# Mutating a nanobody against a barstar-domain protein

The target was a protein from Cytophagales containing a barstar (barnase inhibitor) domain; the sequence used may be one domain of it.

Target sequence: MEQFRKDLFFKEYGYHISLQPISTHEKLFLEDFFRNQYGMNSNNSLFKDLVDRLFNKRKYGGINTSAELEAVLKDLALLKDTEVFVIWNYPNEIDKFALAYLLQYWEDIWFSVSDEAIGMFFPMKSRMIVITHYDVVYY

Starting nanobody (VHH) sequence: QVQLQESGGGLVQPGGSLRLSCAASGSTSSIKDMGWYRQAPGKQRELVAAIITVRLTIYADSVKGRFTISRDNAKNTVYLQMNSLKPEDTAVYYCTATDADDGEDYWGQGTQVTVSS

Modelled complex:
């Protein structure tokens, strides 16, 4: 995640955001997966390529609160994963969270900004989704 | 600490098959991923295959379609099924494991695979 998000989190809570370490093999897997599945390179726009490769979408009433995100993930059958990779910007802006931790702090790490979309990769389900600023999820 | 023990290496003719096994012992409860690397004489060690869960796998391009990695989590054992072996697969094969709690990588002693007519 970008440094300004980490700084805002620390300002709010007085402790640093807890990210899980990404192993060498997890990093290699993600690089191979994005290259082979979506044709993604270090300099390409992540979400244009992902949106073109994700055939399904759903519109939700909102994805700004922890409860709203939880409802989305429940609807997509993604709550059983214990870990999630959040892709803010490929390849340099990927963070790993415990899923419960992401849900707890969602409002503090994702703000509604009109020109942002993020990817989420759920390793146990091997599922990639894109969450847009329009409350549409591509999957 | 984690100890890794490889087995199953040996001499095989081109086109043949071998199955490597690697058992982890010791403090294994937090092992996140396991994998295989190989090193031929005069070359750098290279990834062959890794398995993060029973479903998340990676392979070197040179072995895709010929090698299959699998894992038995109950036994903390990773396997590498090597089919259609070529002389270029000749190397020492090393098992690895990564511990999620301390982020440490563990390596086995290696097992020699030789593909020669």
């Amino acid at each position: 995640m970008e440094q300004f998000r980490k700084d805002l989190f620390f300002k709010e809570y007085g402790y640093h955001i807890s990210l899980q370490p990404i192993s060498t093999h997890e990093k290699l897997f993600l690089e191979d997966f994005f290259r082979n599945q979506y044709g993604m390179n270090s300099n390409n726009s992540l979400f244009k390529d992902l949106v073109d490769r994700l055939f399904n979408k759903r519109k939700y009433g909102g994805i700004n609160t922890s409860a709203e995100l939880e409802a989305v993930l429940k609807d997509l059958a993604l709550l059983k994963d214990t870990e999630v990779f959040v892709i803010w910007n490929y390849p340099n802006e990927i963070d790993k969270f415990a899923l419960a931790y992401l849900l707890q702090y969602w409002e503090d790490i994702w703000f509604s900004v009109s020109d942002e979309a993020i990817g989420m990769f759920f390793p146990m389900k091997s599922r990639m989704i894109v969450i847009t600023h329009y409350d549409v999820v591509y999957y | 600490q984690v100890q890794l023990q490889e087995s199953g290496g040996g001499l095989v003719q081109p086109g043949g098959s071998l199955r490597l096994s690697c058992a982890a012992s010791g403090s294994t409860s937090s092992i996140k991923d396991m994998g295989w690397y190989r090193q031929a004489p005069g070359k750098q060690r290279e990834l062959v295959a890794a398995i993060i869960t029973v479903r998340l796998t990676i392979y070197a391009d040179s072995v895709k379609g010929r090698f299959t990695i699998s894992r038995d989590n109950a036994k903390n054992t990773v396997y590498l099924q090597m089919n259609s072996l070529k002389p270029e697969d000749t190397a020492v094969y090393y098992c690895t494991a990564t511990d999620a709690d301390d982020g440490e990588d563990y390596w086995g002693q290696g097992t020699q695979v030789t593909v020669s007519s």

The site included the target's loop residues P21 and S23, helical residues between T24 and N36, strand residues E83, F85 and K96, and the stretch from P123 to S126. Numbering is sequential along each chain and follows no antibody scheme. All structures and binding effects here were computed, and none was measured. Each variant was made from, and compared with, the baseline: the best design up to that point.

## 1. A50→S + T98→V + A100→P + D105→F

Binder A50 and T98 rested against target H25 and S23, respectively, while binder A100 and D105 grazed target P21 and T24. As a result of these mutations, much predicted affinity was lost. No reliable complex emerged, leaving no contacts to show which mutation mattered.

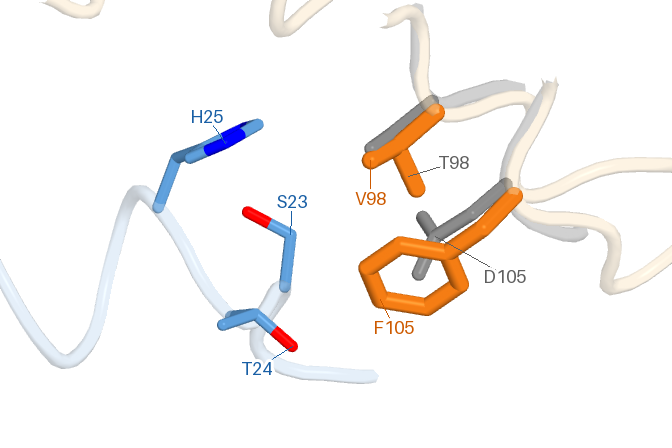
T98→V and D105→F overlaid on the baseline pose near target S23, T24 and H25, with old side chains gray, new ones orange and target residues blue. Here and below, any dashes link polar atoms that lie close in one sampled model; the discussion ignores those that don't recur across predictions.

## 2. R55→L + L56→R + I58→D + T96→V

Binder L56 lay against target F29, F121 and P123, and binder I58 against target L28 and F29; the other two positions made only glancing contact. With these mutations, the binder was predicted to grip far worse. Its placement became uncertain, perhaps because charges suited this hydrophobic patch poorly.

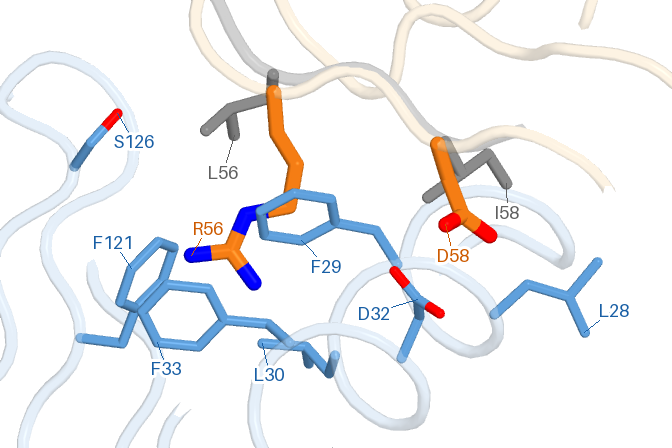
I58→D and L56→R overlaid on the baseline pose near target L28, F29, D32 and F121.

## 3. I52→V

Binder I52, in CDR2, nestled against target H25, E26 and F29. If given valine there, the binder was expected to be a looser partner. No dependable pose was found. Valine is one carbon smaller and may have filled the space less well in this background.

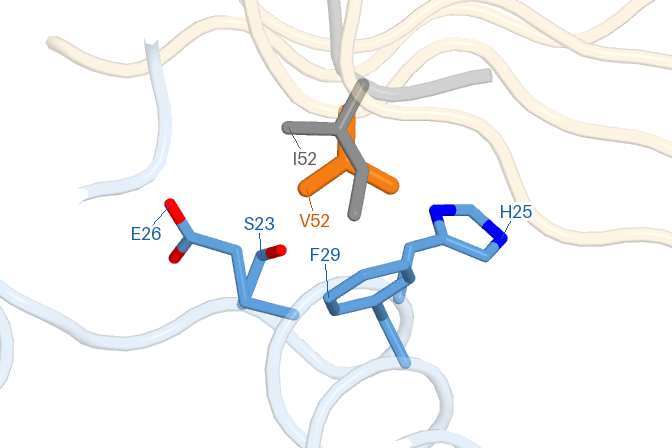
I52→V beside target S23, H25, E26 and F29.

## 4. D33→F + L56→I

Binder D33, in CDR1, hydrogen-bonded to target S23 and H25, while binder L56 covered the patch around target F29. The variant was modelled as a severely compromised binder, with no settled pose. Phenylalanine cannot make aspartate's hydrogen bonds, a plausible cause, though L56→I may have contributed.

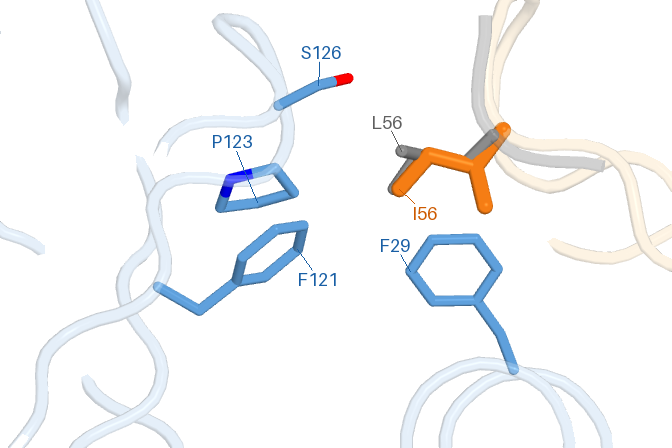
L56→I overlaid on the baseline pose near target F29, F121, P123 and S126.

## 5. K32→S + I52→V + R55→V + I58→G

Binder K32 formed a salt bridge with target E83, both isoleucines touched target F29, and binder R55 brushed target M124 and K125. In this variant, predicted recognition was far poorer. The binder could not be placed reliably; losing charge and hydrophobic bulk together may have been too costly.

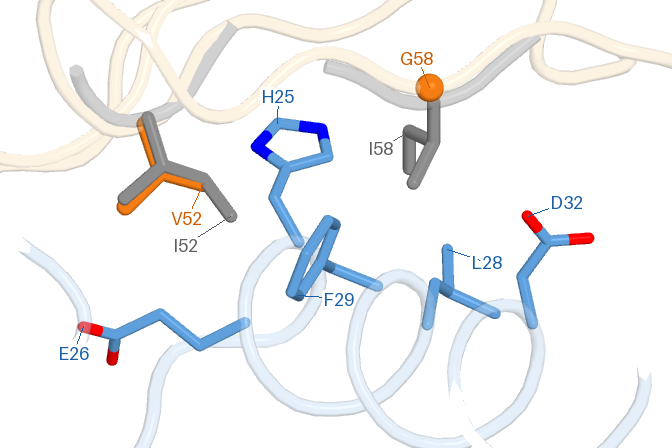
I52→V and I58→G overlaid on the baseline pose near target H25, E26, L28 and F29.

## 6. I52→Q + D105→Q

Binder I52 sat against target H25, E26 and F29, whereas binder D105 scarcely reached target T24. As a result of the two mutations, predicted affinity fell sharply. No clear pose remained, possibly because polar glutamine was a poor match for the target's F29 ring.

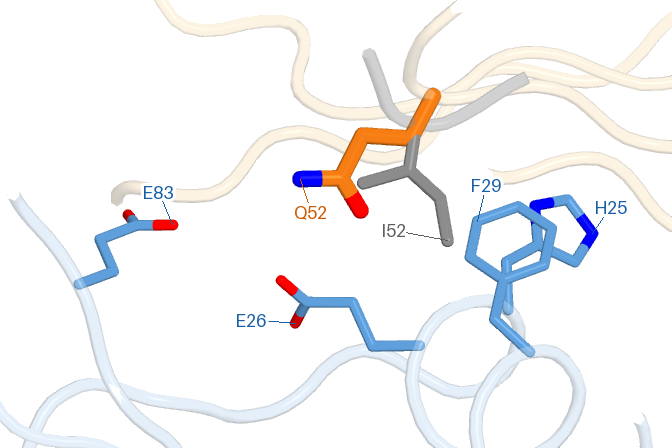
I52→Q beside target H25, E26, F29 and E83.

## 7. K32→Y + A50→T + I52→E + I58→L

Binder K32 paired with target E83, and the other three residues lined the target helix from H25 to F29. With these mutations, the modelled grip was much weaker and the pose unresolved. Likely liabilities included the missing salt bridge and a new negative charge near target E26.

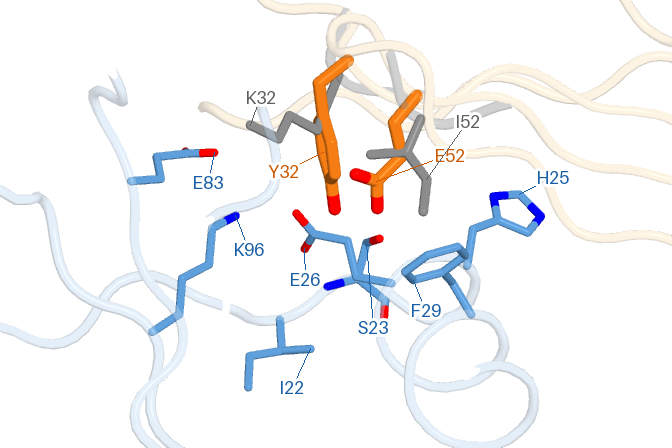
K32→Y and I52→E overlaid on the baseline pose near target H25, E26, F29 and E83.

## 8. T98→A

Binder T98, in CDR3, leaned on target S23. If trimmed to alanine there, the binder was predicted to make a looser partner. No trustworthy complex resulted, suggesting that this baseline depended on threonine's small contact.

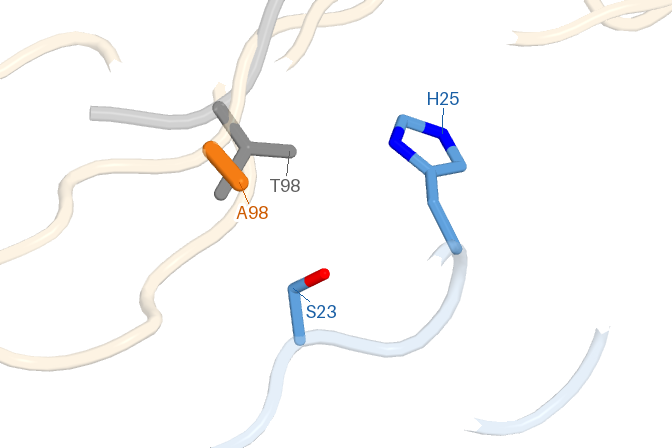
T98→A beside target S23 and H25.

## 9. K32→R + I58→G

Binder K32 bridged to target E83 near the like-charged target K96, and binder I58 covered target L28 and F29. This variant behaved in the predictions as an improved binder and became the baseline.

Binder R32 paired with target E26, still near target K96, while binder G58 only skimmed the helix. In the binder's framework, Y37 gained a hydrogen bond to target T24, L47 met target T24 and H25, and D61 no longer sat near the like-charged target D32. Arginine's reach, the room left by glycine, or both may have let the binder settle differently.

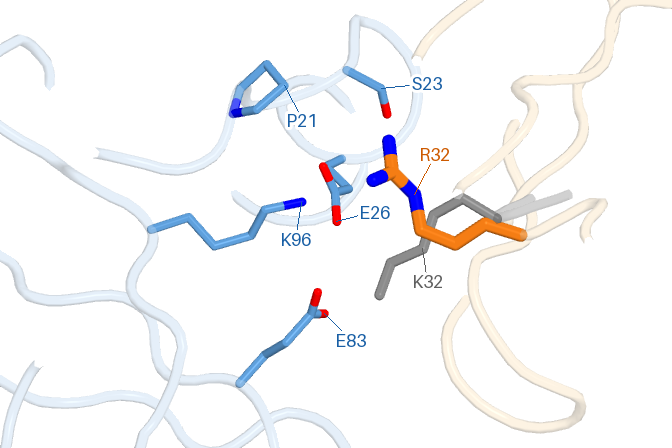
K32→R beside target E26, E83 and K96.

## 10. D33→F + A50→L + L56→F + Y59→W

Binder D33 hydrogen-bonded to target S23 and H25. Binder A50 touched target H25 and L28, binder L56 touched target F29 and P123, and binder Y59's backbone bonded to target D32 and R35. In this variant, computed recognition was much poorer. No convincing pose formed; the larger side chains may have crowded the interface.

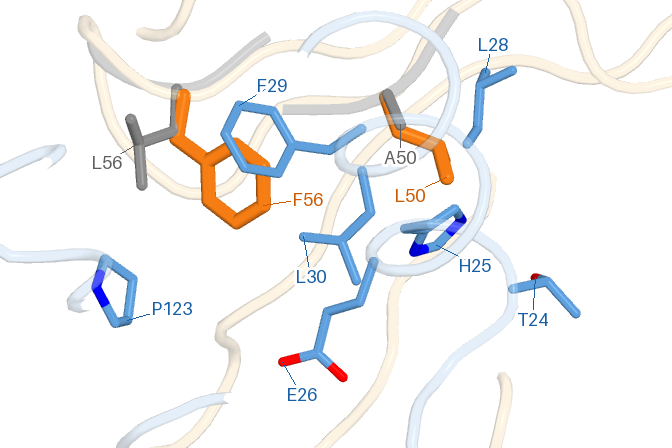
L56→F and A50→L overlaid on the baseline pose near target H25, L28, F29 and P123.

## 11. R32→Y + D33→N

Binder R32 paired with target E26, while binder D33, close to that same acid, bonded to target S23 and H25. These mutations brought a large loss of predicted affinity and left the pose uncertain. Any relief of repulsion was apparently outweighed, perhaps by the lost salt bridge or altered hydrogen bonding.

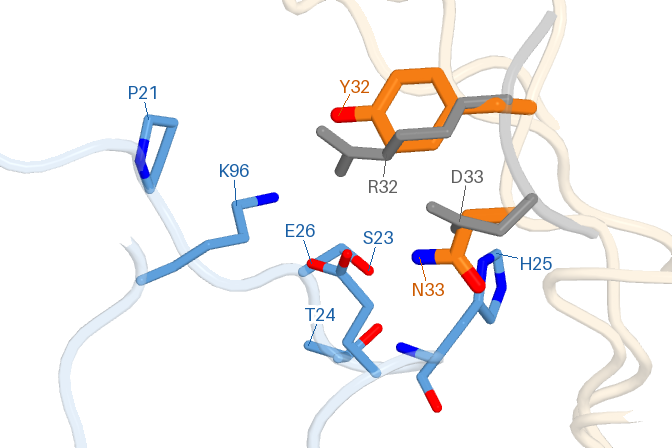
R32→Y and D33→N overlaid on the baseline pose near target S23, H25, E26 and K96.

## 12. T53→Y

Binder T53, in CDR2, had no consistent contact with the target. With T53→Y, the binder was predicted to grip better, and the mutation joined the baseline.

The tyrosine hydrogen-bonded to target E83 and lay against target E83, F85, P123 and M124. Binder R55 gained a bond to the backbone of target M124, and binder L56 regained target F121. Binder D33 lost its hydrogen bond to target H25 but pressed against target E26. Tyrosine probably suited this spot because its ring could cover nonpolar surface while its hydroxyl reached an acid.

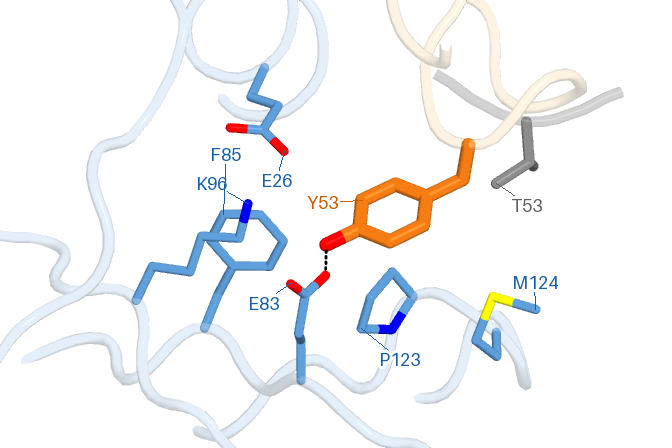
T53→Y beside target E83, F85, P123 and M124.

## 13. R32→S + D33→L + G58→T + Y59→S

Binder R32 now paired with target E83, and binder D33 bonded to target S23. Binder G58 grazed the helix, and binder Y59's backbone bonded to target D32. If so mutated, the binder was expected to be a far looser partner. It had no reliable placement, plausibly because both CDR1 side chains lost their polar interactions.

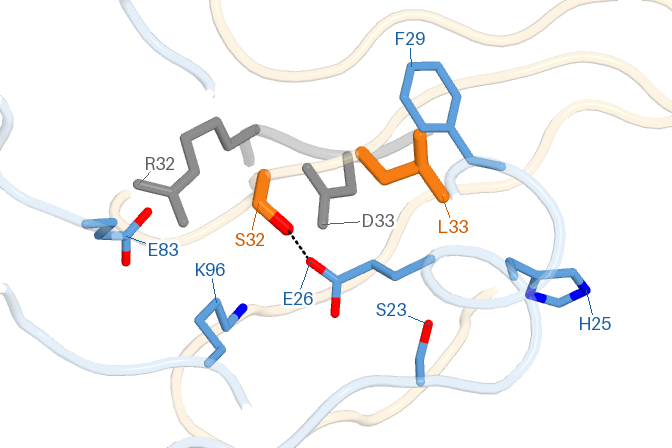
D33→L and R32→S beside target S23, H25, E26 and E83.

## 14. G103→A

Binder G103, in CDR3, made no lasting contact with the target. The variant was modelled as roughly equivalent to the baseline and was not kept. Alanine made no lasting contact either, which probably explained the indifference.

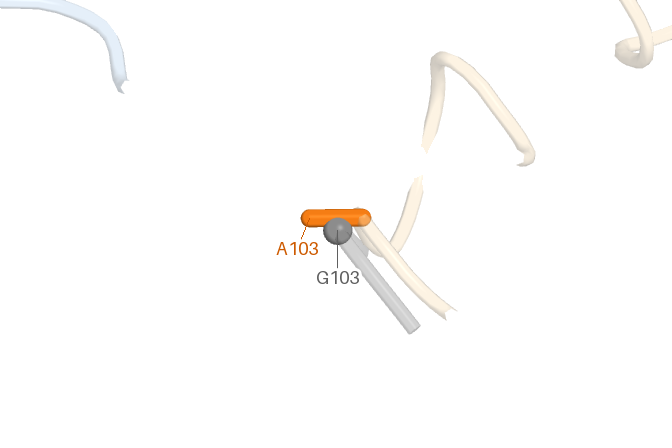
G103→A, with no target residue close enough to draw.

## 15. D33→S + Y53→L

Binder D33 bonded to target S23, while binder Y53 spanned target E83, F85, P123 and M124. In this variant, predicted recognition was poorer.

Binder S33 hydrogen-bonded to target H25, but binder L53 merely brushed target M124. Binder R32 gained a salt bridge to target E26, while binder A50, L56 and T98 lost interactions. Giving up tyrosine's contacts probably hurt, although the serine's share could not be separated.

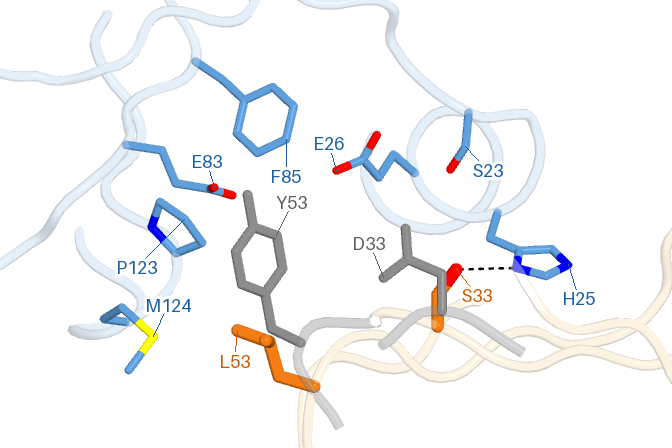
Y53→L and D33→S beside target S23, H25, E83, F85 and M124.

## 16. D33→Q

Binder D33 sat against target H25 and E26 while bonding to target S23. As a result of this mutation alone, predicted affinity dropped steeply, and no credible pose remained. Although glutamine removed a negative charge near target E26, the site seemed to prefer aspartate's shorter reach or its carboxylate.

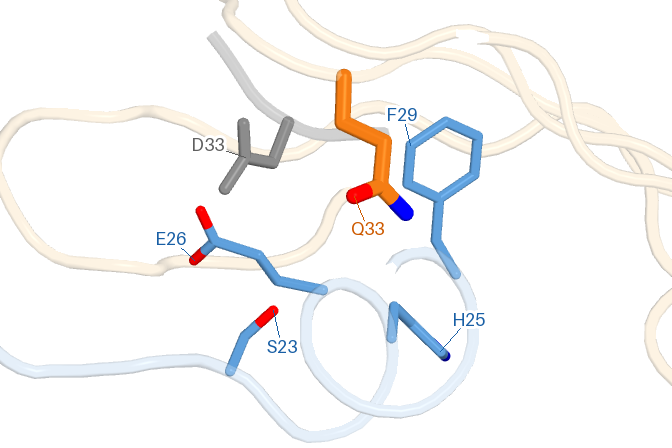
D33→Q beside target S23, H25, E26 and F29.

## 17. I52→L + G58→E

Binder I52 contacted target H25, E26 and F29, and binder G58 lightly touched target L28, F29 and D32. With both mutations, the computed grip was far worse and the placement unclear. Leucine's different branching may have fitted badly, or glutamate may have been repelled by target D32.

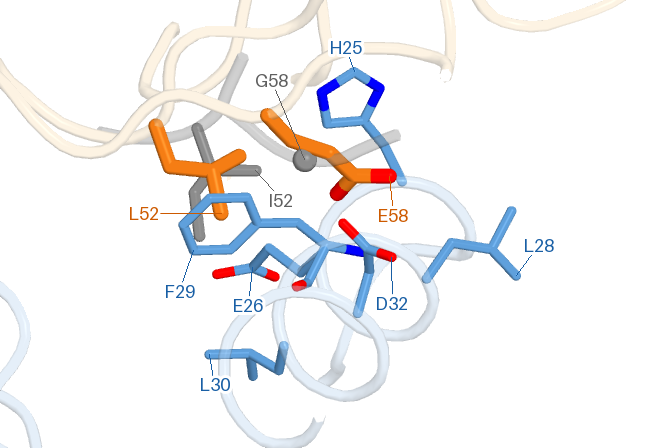
I52→L and G58→E beside target H25, E26, L28, F29 and D32.

## 18. I52→V + V54→Q + T98→A + D102→T

Binder I52 lay against target H25, E26 and F29, while binder T98 touched target S23 and hydrogen-bonded to target H25. Binder V54 and D102 had no stable contacts. If given all four mutations, the binder was predicted to be a tighter partner, and this variant became the baseline.

Binder V52 kept isoleucine's partners, A98 only grazed the target, Q54 made no steady contact, and T102 brushed target P21. Target E26 gained a salt bridge with binder R32 and contact with binder Y53, while target L28 and F121 lost their packing with binder A50 and L56, respectively.

I52→V and T98→A had each weakened predicted binding in the starting design. Perhaps the intervening mutations made them tolerable, or their companions compensated; the contacts did not settle which.

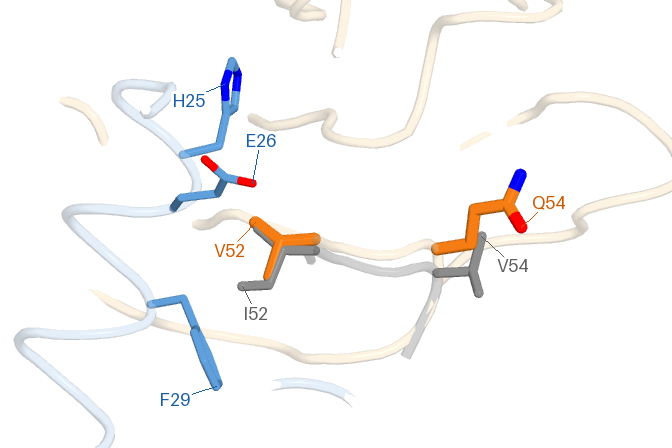
I52→V and V54→Q with target H25, E26 and F29.

## What this target wants from a binder

Variant 18 was the best design, predicted to bind far better than the start. It carried K32→R + I52→V + T53→Y + V54→Q + I58→G + T98→A + D102→T, and its interface was modelled with confidence.

Final sequence: QVQLQESGGGLVQPGGSLRLSCAASGSTSSIRDMGWYRQAPGKQRELVAAIVYQRLTGYADSVKGRFTISRDNAKNTVYLQMNSLKPEDTAVYYCTAADADTGEDYWGQGTQVTVSS

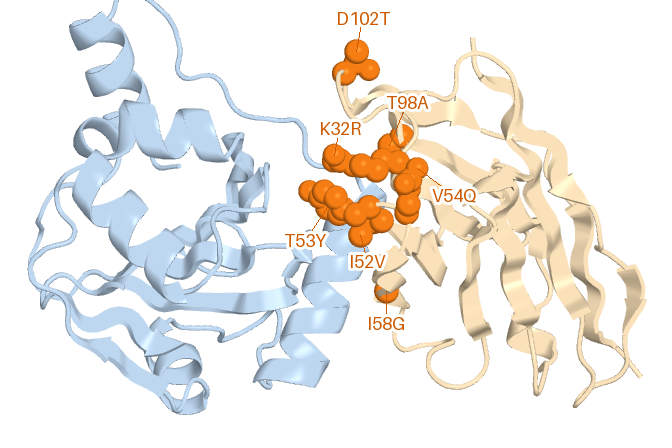
The final complex, with the target pale blue, the binder pale orange and side chains that differ from the start as orange spheres.

In CDR1, the predictions favored arginine at binder position 32, facing target E26 and E83, and aspartate at 33, bonding to target S23. In CDR2, they favored tyrosine at 53, the only mutation shown to help by itself, against target E83, F85, P123 and M124. Compact nonpolar binder residues covered the surface around target H25 and F29: alanine at 50, isoleucine or valine at 52 depending on background, and leucine at 56. Glycine at 58 was favored alongside binder R32.

Further support came from binder L47 against the target helix, R55 bonding to target M124, and T96 bonding to target H25. Binder D61 paired with target R35, while binder K64 and the Y59 backbone held target D32.

The predictions disfavored every variant that replaced binder D33, removed the positive charge at 32, enlarged position 50, or put a polar residue at 52 or an acid at 58. Apart from D33→Q, those warnings came from combined mutations, so they remain tentative for any single position.